The chemical problem at this site on a bacterial GIY-YIG nuclease family protein was to cover an aromatic-rich surface bordered by both acidic and basic side chains. A binder had to bury nonpolar rings without stranding the charges beside them. All structures and binding effects described here were computed, and none was measured.

Target sequence: MKITWKRCFTYKDACDYTGVIYLHEWDEKPFYWGKAHNSFFGGHQRKHNTNKMSGRYNSGYSHWIEGCLRHGASLYIGELDTEALNSINEVENYLMSTYASEMNKKKSIFKELNLLHEGEIPKSIIRYIN

Starting design, a 77-residue minibinder and the first baseline: SAYDEVVEVLFKAKKTMKNGQTEKALKDLEKNIKRLLAAEKDKEKRDEIIQIINFGLEFLKNRFGVEELDNLKKLLN

Here is the predicted structure of the unmutated complex.
Amino acid sequence: MKITWKRCFTYKDACDYTGVIYLHEWDEKPFYWGKAHNSFFGGHQRKHNTNKMSGRYNSGYSHWIEGCLRHGASLYIGELDTEALNSINEVENYLMSTYASEMNKKKSIFKELNLLHEGEIPKSIIRYIN
Amino acid sequence: SAYDEVVEVLFKAKKTMKNGQTEKALKDLEKNIKRLLAAEKDKEKRDEIIQIINFGLEFLKNRFGVEELDNLKKLLN
């Protein structure tokens, strides 16, 4: 299984991706893990704008995420190879349980995965990856 | 916008708590949350503002260990 990381500086950098893991990072620590199976930001085909975003992006959650970026959080997207994408829920569980975040609920049960990290690996996890 | 304003209220509280002024941050949060909720008449927008406040208060509670933030959640009903 392989994940290829890209740092995003705006939500627009991320909004057209599907089948990805998201990491919000603060002070070089994991802040929040998520996934976008069908598009978390609601718009692989929609341009960012407050009145044209999908229902998920038009929620309070999206405004909170944009606020976090303005206030110094980092956003990374992780593109998954086919094997990892087919198991995206297990990949998300593995990551959030292995690299504890401030905002996710801890998972006591997760499957150990052999996940290869490439690209712009988040600073909050790079020191733990052999 | 009202969305941006509520976000800024929460991040100002973050800065105030980081500086050790937790009591001031709690008082300012209560005042501004009441004002923002009273000002927003549209039910859908008001519900979204409540969501932002819930995320922000939970963030502050987890970051700083301030249990008194649960009392502010009562303002959201």
């Amino acid at each position: 299984m392989k994940i290829t990381w890209k740092r995003c500086f705006t939500y627009k950098d991320a909004c057209d991706y599907t089948g990805v893991i998201y990491l919000h990072e603060w002070d070089e620590k994991p802040f929040y893990w998520g996934k976008a199976h069908n598009s978390f930001f609601g718009g692989h085909q929609r341009k960012h704008n407050t009145n044209k975003m999908s229902g998920r992006y038009n929620s309070g959650y999206s405004h909170w995420i944009e606020g976090c970026l303005r206030h110094g959080a980092s956003l990374y997207i992780g593109e998954l190879d086919t094997e990892a994408l087919n198991s995206i829920n297990e990949v998300e569980n593995y990551l959030m349980s292995t690299y504890a975040s401030e905002m996710n609920k801890k998972k006591s049960i997760f499957k150990e995965l052999n996940l290869l990290h490439e690209g712009e690996i988040p600073k909050s996890i790079i020191r733990y990856i052999n | 916008s009202a969305y941006d304003e509520v976000v800024e209220v929460l991040f100002k509280a973050k800065k105030t708590m980081k500086n050790g002024q937790t009591e001031k941050a709690l008082k300012d949060l209560e005042k501004n949350i009441k004002r923002l909720l009273a000002a927003e008449k549209d039910k859908e927008k008001r519900d979204e503002i409540i969501q932002i406040i819930n995320f922000g208060l939970e963030f502050l509670k987890n970051r700083f260990g301030v249990e008194e933030l649960d009392n502010l959640k009562k303002l959201l009903n």

The binder faced the target with helices 1 and 3. Changes always refer to the binder, and target residues are identified as such.

## Variant 1: positions 10, 14 and 63

The predicted effect of Leu10Lys + Lys14Ile + Arg63Glu on affinity was severely detrimental. No reliable pose emerged. Leu10 had packed on target Trp64, Lys14 had grazed target Trp26, and Arg63 had formed salt bridges with target Asp27 and Glu102. Burying a lysine or facing those acids with a glutamate could each have been costly.

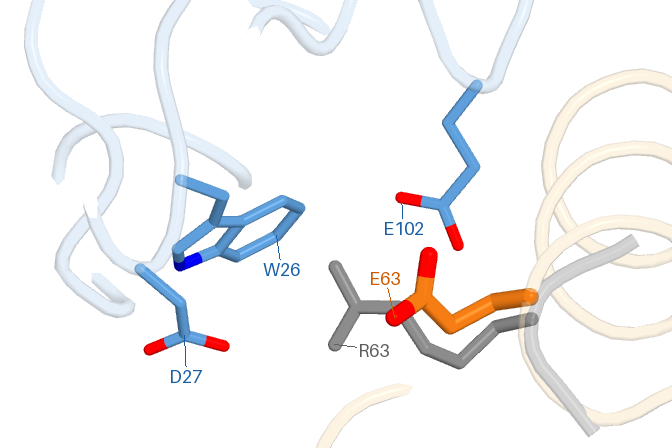
Arg63Glu near target Trp26, Asp27 and Glu102, overlaid on the earlier pose, with the old side chain gray, the new orange and target residues blue. Only one of the repeated predictions is pictured each time, with dashes for its possible hydrogen bonds; some don't hold up in repeat predictions, and the text doesn't count them.

## Variant 2: positions 8 and 11

Judged against the baseline, Glu8Lys + Phe11Lys conferred greatly diminished predicted binding. The complex could not be modelled with confidence. In helix 1, Glu8 had paired with target Arg70 and hydrogen-bonded to target His71, while Phe11 lay among target Trp26, Trp64, Gly67, Cys68 and His71. The lysines presumably brought repulsion to the first site and a poorly solvated charge to the second.

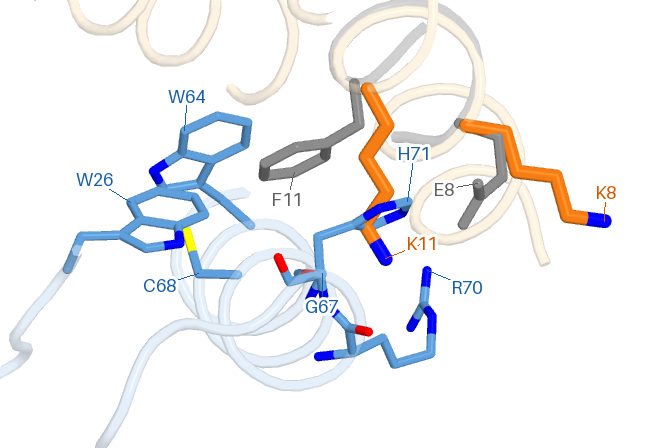
Glu8Lys + Phe11Lys overlaid on the earlier pose, near target Trp26, Trp64, Arg70 and His71.

## Variant 3: positions 54, 62 and 76

When the binder took on Asn54Glu + Asn62Gly + Leu76Phe, its predicted engagement with the target was enhanced. Positions 54 (helix 3) and 76 (helix 4) made no lasting target contact before or after. Asn62 had brushed target Glu102 and Met103, whereas Gly62 brushed only Glu102. The contacts did not explain the gain, and all three changes entered the baseline together.

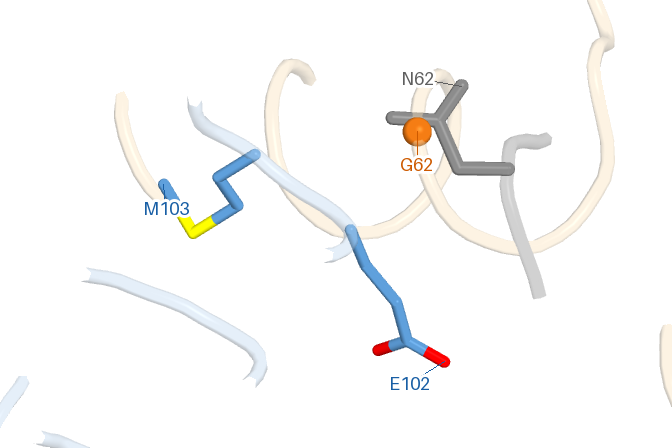
Asn62Gly beside target Glu102 and Met103.

## Variant 4: position 11

Within the binder, Phe11Met increased predicted affinity for the target. Methionine kept the packing on target Trp26, Trp64, Cys68 and His71 but gave up Gly67, and binder Phe59 regained its contact with target Trp26. A flexible nonpolar chain may have fitted this pocket more comfortably than a rigid ring. Met11 was carried forward.

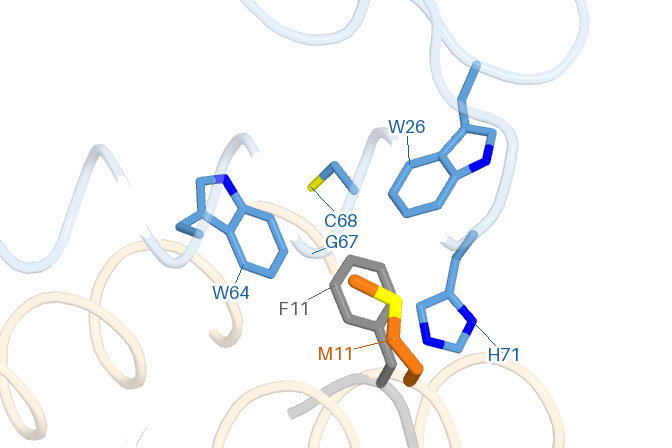
Phe11Met among target Trp26, Trp64, Gly67, Cys68 and His71.

## Variant 5: positions 51 and 63

With Gln51Leu + Arg63Trp, the modelled binder held the target less firmly. Leu51 packed on target His44 and Gly60 but could not make glutamine's hydrogen bond to the Gly60 backbone, which binder Glu48 now supplied. Trp63 traded the salt bridges for packing on target Trp26, Lys29, Phe31 and Glu102. The added packing apparently did not repay the lost polar interactions.

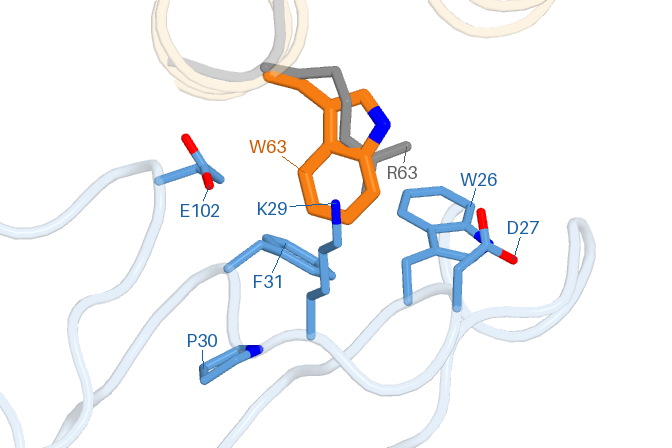
Arg63Trp near target Trp26, Asp27, Lys29, Phe31 and Glu102.

## Variant 6: positions 11, 56 and 63

The Met11Lys + Gly56Val + Arg63Ala variant, set against the baseline, was predicted to be a far weaker binder. It yielded no trustworthy pose. It put a charge in the pocket Met11 had filled, added bulk where Gly56 skimmed target Trp64, and removed the arginine that paired with the target's acids. Any of these might have been responsible.

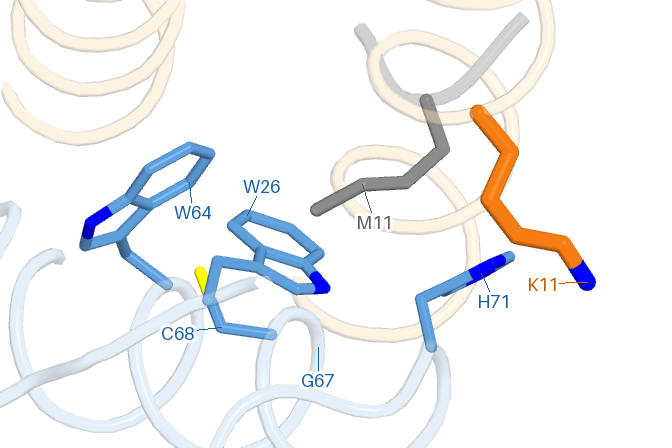
Met11Lys overlaid on the earlier pose, among target Trp26, Trp64, Cys68 and His71.

## Variant 7: position 7

For Val7Glu, essentially no effect on affinity was expected. Glutamate kept valine's contact with target Gly67 and added a salt bridge to target Arg70, plus packing and a hydrogen bond with target His71. Binder Lys14 also paired with target Asp27. However, binder Asp4 and Glu8 lost their bridges to Arg70, and Met11 left target Trp64. Gains and losses seemed to cancel, and Val7 stayed.

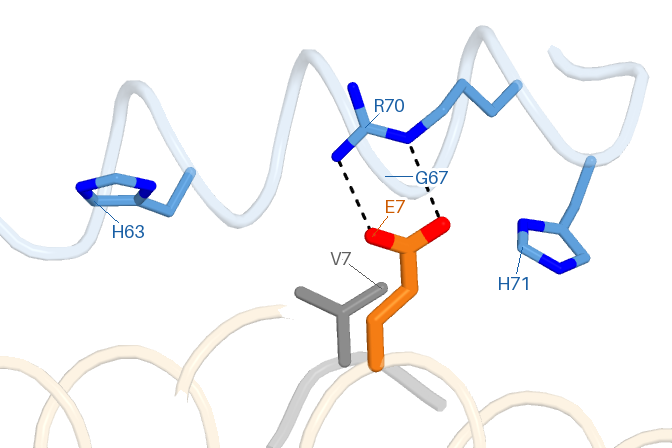
Val7Glu near target His63, Gly67, Arg70 and His71.

## Variant 8: positions 7, 8 and 14

Relative to the baseline, Val7Leu + Glu8Tyr + Lys14Arg conferred diminished predicted binding. Leu7 reached target Trp64 as well as Gly67, and Arg14 stayed on target Trp26 while adding a salt bridge to target Asp27. Tyr8, though, found no steady partner. Losing the glutamate's bonds to target Arg70 and His71 was a plausible cause, although this was not isolated.

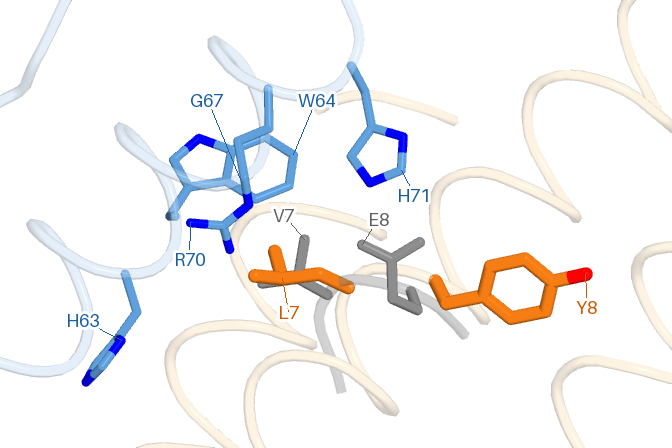
Val7Leu + Glu8Tyr near target Trp64, Gly67, Arg70 and His71.

## Variant 9: position 63

Once the binder took on Arg63Phe, its predicted engagement was severely impaired. The ring packed on target Phe31 and Met103, but the salt bridges to target Asp27 and Glu102 were gone. As a lone change, it suggested that nonpolar contact could not replace positive charge at this point on helix 3.

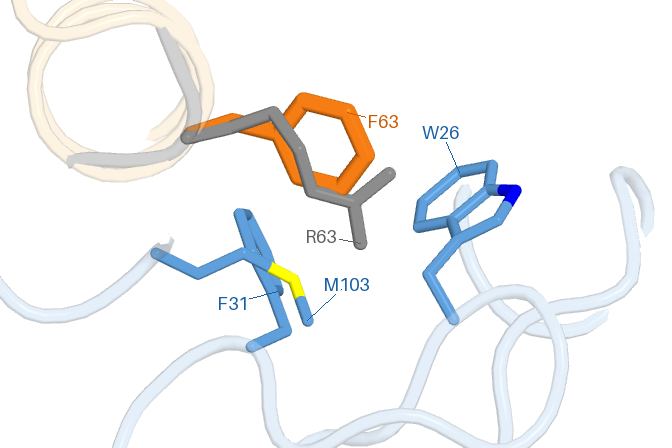
Arg63Phe near target Trp26, Phe31 and Met103, with the old binder overlaid on the new pose.

## Variant 10: position 63

The Arg63Tyr change sharply decreased the binder's computed affinity. Tyrosine hydrogen-bonded to target Asp27 and packed on target Glu102, so it reached the same partners as arginine. A neutral hydroxyl cannot offset the charge of neighboring carboxylates, which probably explained why reaching them was not enough.

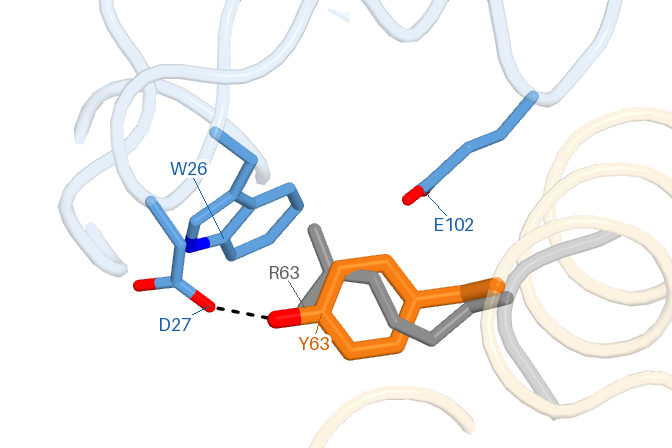
Arg63Tyr near target Trp26, Asp27 and Glu102.

## Variant 11: position 48

With Glu48Asp, the binder was predicted to hold the target about as firmly as before. In helix 3, Glu48 had only packed on target Ser59. The shorter aspartate also hydrogen-bonded to it and touched target Gly60, while binder Gln51 gained a bond to the target Tyr61 backbone. These bonds may have merely replaced ones to water, and the change was not kept.

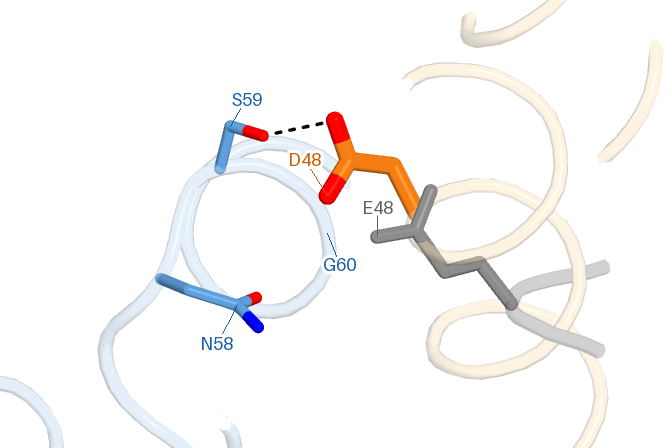
Glu48Asp beside target Asn58, Ser59 and Gly60.

## Variant 12: positions 8 and 56

The Glu8Asp + Gly56Ala variant was a weaker binder than the baseline in the model. Asp8 preserved the bonds to target Arg70 and His71. Ala56 packed on target Trp64, which glycine had only skimmed, and binder Met11 lost target Cys68. The shorter acid or the added methyl group may have disturbed the seating of the helices.

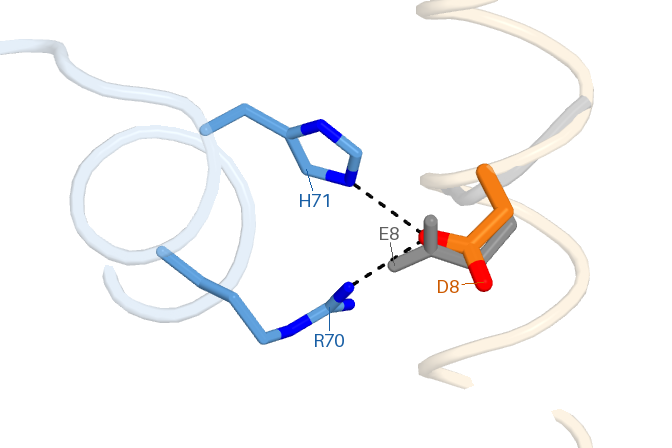
Glu8Asp facing target Arg70 and His71.

## Variant 13: positions 11, 52 and 63

The expected effect of Met11Gln + Ile52Val + Arg63Pro on affinity was strongly detrimental. The pose shifted. Gln11 kept its packing only on target Trp26 and hydrogen-bonded to the target His71 backbone, while Val52 exchanged target His63 for Trp64. Pro63, a residue that tends to disrupt helices, made no lasting contact, and binder Glu8 lost its bridge to target Arg70. Weakened anchoring on both helices was a likely explanation.

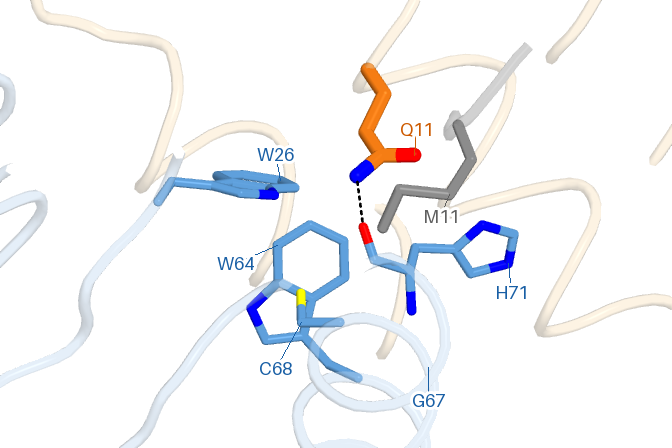
Met11Gln among target Trp26, Trp64, Cys68 and His71.

## Variant 14: position 56

Compared with the baseline, Gly56Tyr conferred much poorer predicted binding. Where glycine had left space, tyrosine packed on target Trp64, and binder Met11 lost its own contact with that ring. Together with the alanine and valine variants, this suggested that helix 3 passed too close to the tryptophan to accommodate a side chain here.

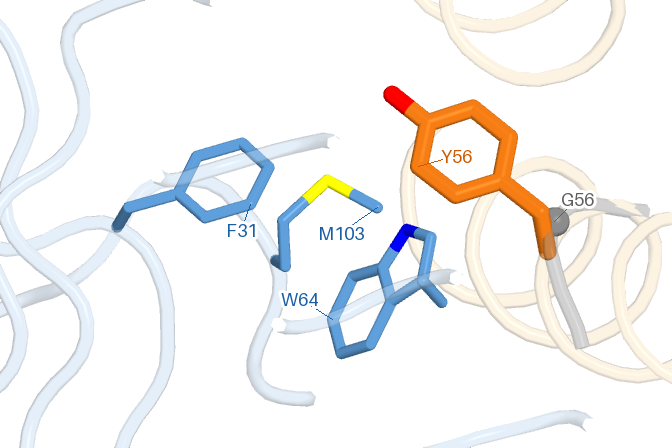
Gly56Tyr near target Phe31, Trp64 and Met103, with the old binder overlaid on the new pose.

## Variant 15: positions 11, 51 and 62

With Met11Ile + Gln51Glu + Gly62Lys in place, engagement was predicted to be impaired. Branched Ile11 kept target Trp26 and His71 but no longer reached Trp64 or Cys68. Glu51, lacking an amide donor, lost the bond to the target Gly60 backbone, and Lys62 only grazed target Glu102 and Asn104. Binder Lys14 gained a bridge to target Asp27, but Glu8 lost its bridge to target Arg70. The cost could not be assigned to one change.

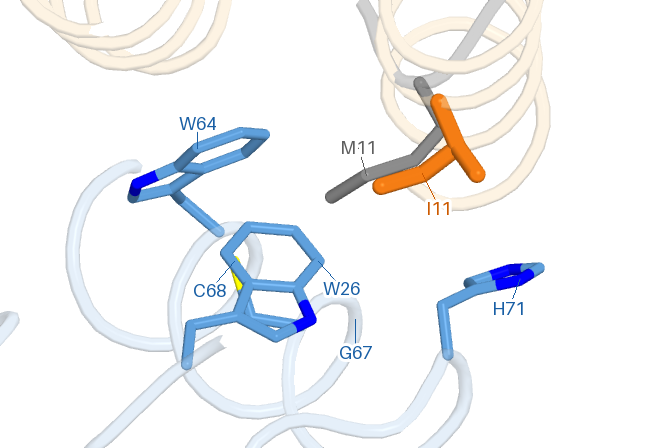
Met11Ile among target Trp26, Trp64, Cys68 and His71.

## Variant 16: positions 10, 58 and 59

Within the binder, Leu10Ala + Glu58Lys + Phe59Val greatly decreased predicted affinity. Ala10 still touched target Trp64, and Val59 still touched target Trp26, Phe31 and Trp64. Val59 lost target Met103, against which Lys58 now packed. Although most contacts survived, the smaller side chains at 10 and 59 probably buried much less of the aromatic surface.

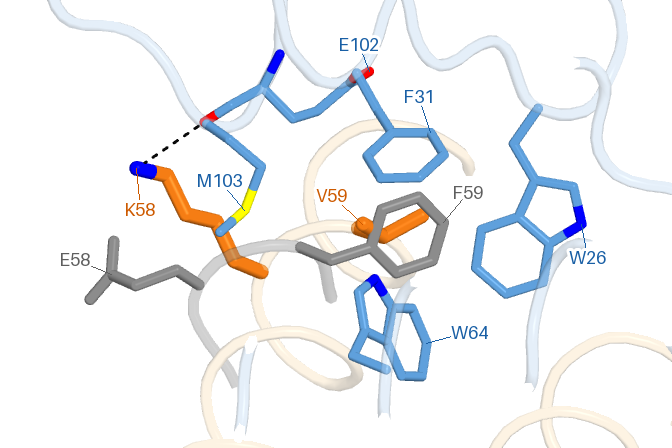
Glu58Lys + Phe59Val near target Trp26, Phe31, Trp64 and Met103.

## Variant 17: positions 7, 52 and 59

With Val7Tyr + Ile52Arg + Phe59Met, the binder was expected to hold the target far less firmly. No dependable pose was found. Val7 had rested on target Gly67, and Ile52 on target Gly60 and His63. Surface glycines allow a close approach, so larger residues may have collided with the target, while Met59 removed a ring from the aromatic cluster.

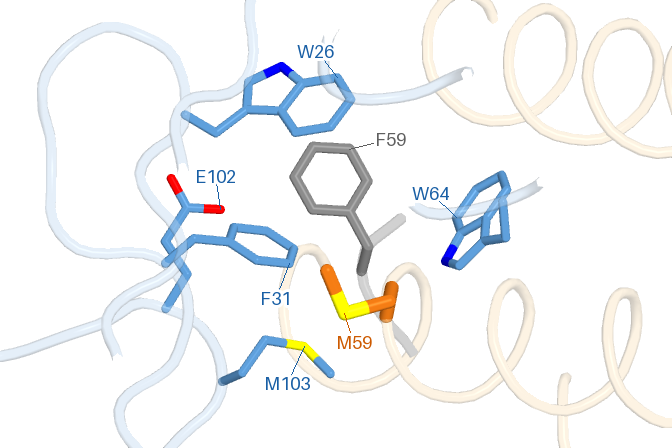
Phe59Met near target Trp26, Phe31, Trp64 and Met103.

## Variant 18: position 62

The Gly62Lys variant, set against the baseline, was a weaker predicted binder. Glycine had lightly touched target Glu102. Lysine formed no salt bridge with that acid and lay on target Met103 instead. A charge against a nonpolar side chain may have been unfavorable, though the contacts gave no firm explanation.

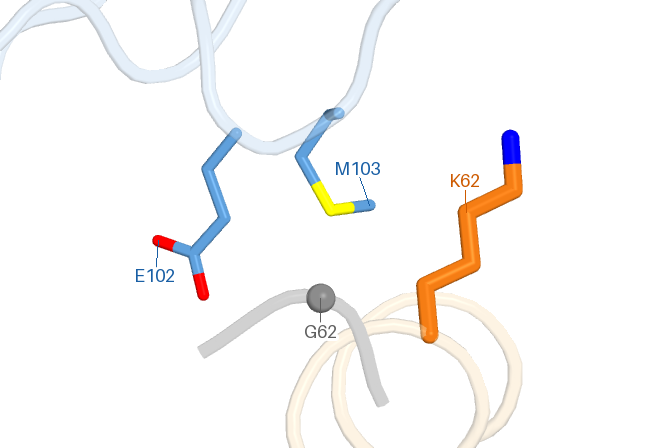
Gly62Lys beside target Glu102 and Met103.

## Variant 19: positions 48 and 55

The predicted effect of Glu48Asn + Phe55Trp on affinity was beneficial. Asn48 kept the contact with target Ser59 and hydrogen-bonded to the backbone of target Asn58 and Gly60. Trp55 retained phenylalanine's packing on target Tyr61 and Trp64 and extended it to Tyr32 and Met103. Binder Gln51 also gained packing and a backbone hydrogen bond with target Tyr61. Either the amide or the larger ring could have helped, and both were kept.

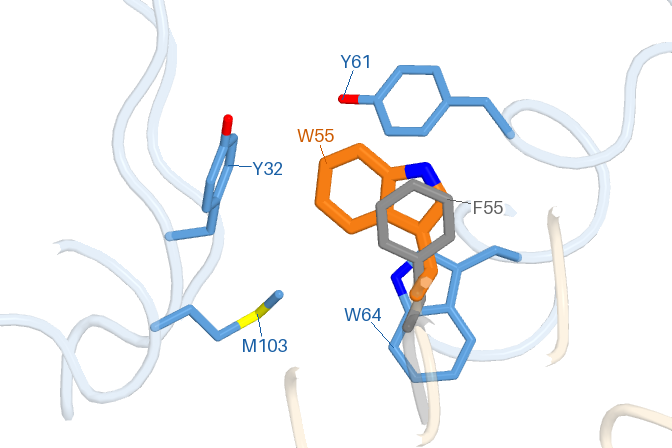
Phe55Trp among target Tyr32, Tyr61, Trp64 and Met103.

## The design and its target

The best design carried Phe11Met + Glu48Asn + Asn54Glu + Phe55Trp + Asn62Gly + Leu76Phe. It had a confidently modelled interface and was predicted to bind far better than the start.

Final sequence: SAYDEVVEVLMKAKKTMKNGQTEKALKDLEKNIKRLLAAEKDKEKRDNIIQIIEWGLEFLKGRFGVEELDNLKKLFN

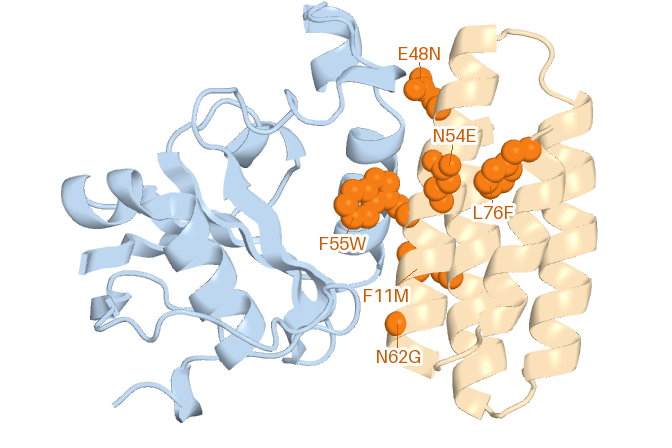
The whole final complex, with the target pale blue, the binder pale orange and side chains that differ from the start as orange spheres.

The predictions favored a nonpolar center around target Trp26 and Trp64, covered by binder Leu10, Met11, Trp55 and Phe59. Methionine was preferred to phenylalanine at 11, and the best design had large rings at 55 and 59. Glycine at 56 appeared to leave room for target Trp64, while binder Val7 and Ile52 fitted against the target's glycines.

At the rim, the predictions favored matched polar groups, most clearly binder Arg63 against target Asp27 and Glu102. Binder Asp4 and Glu8 complemented target Arg70, although another acid at 7 brought no net gain. Amides at 48 and 51 suited the target backbone from Asn58 to Tyr61, with support only from combined changes.

Single changes argued against phenylalanine or tyrosine at 63, bulk at 56 and lysine at 62. Combined changes suggested, less certainly, avoiding polar or charged residues at 10 and 11, loss of the acid at 8, and loss of the ring at 59.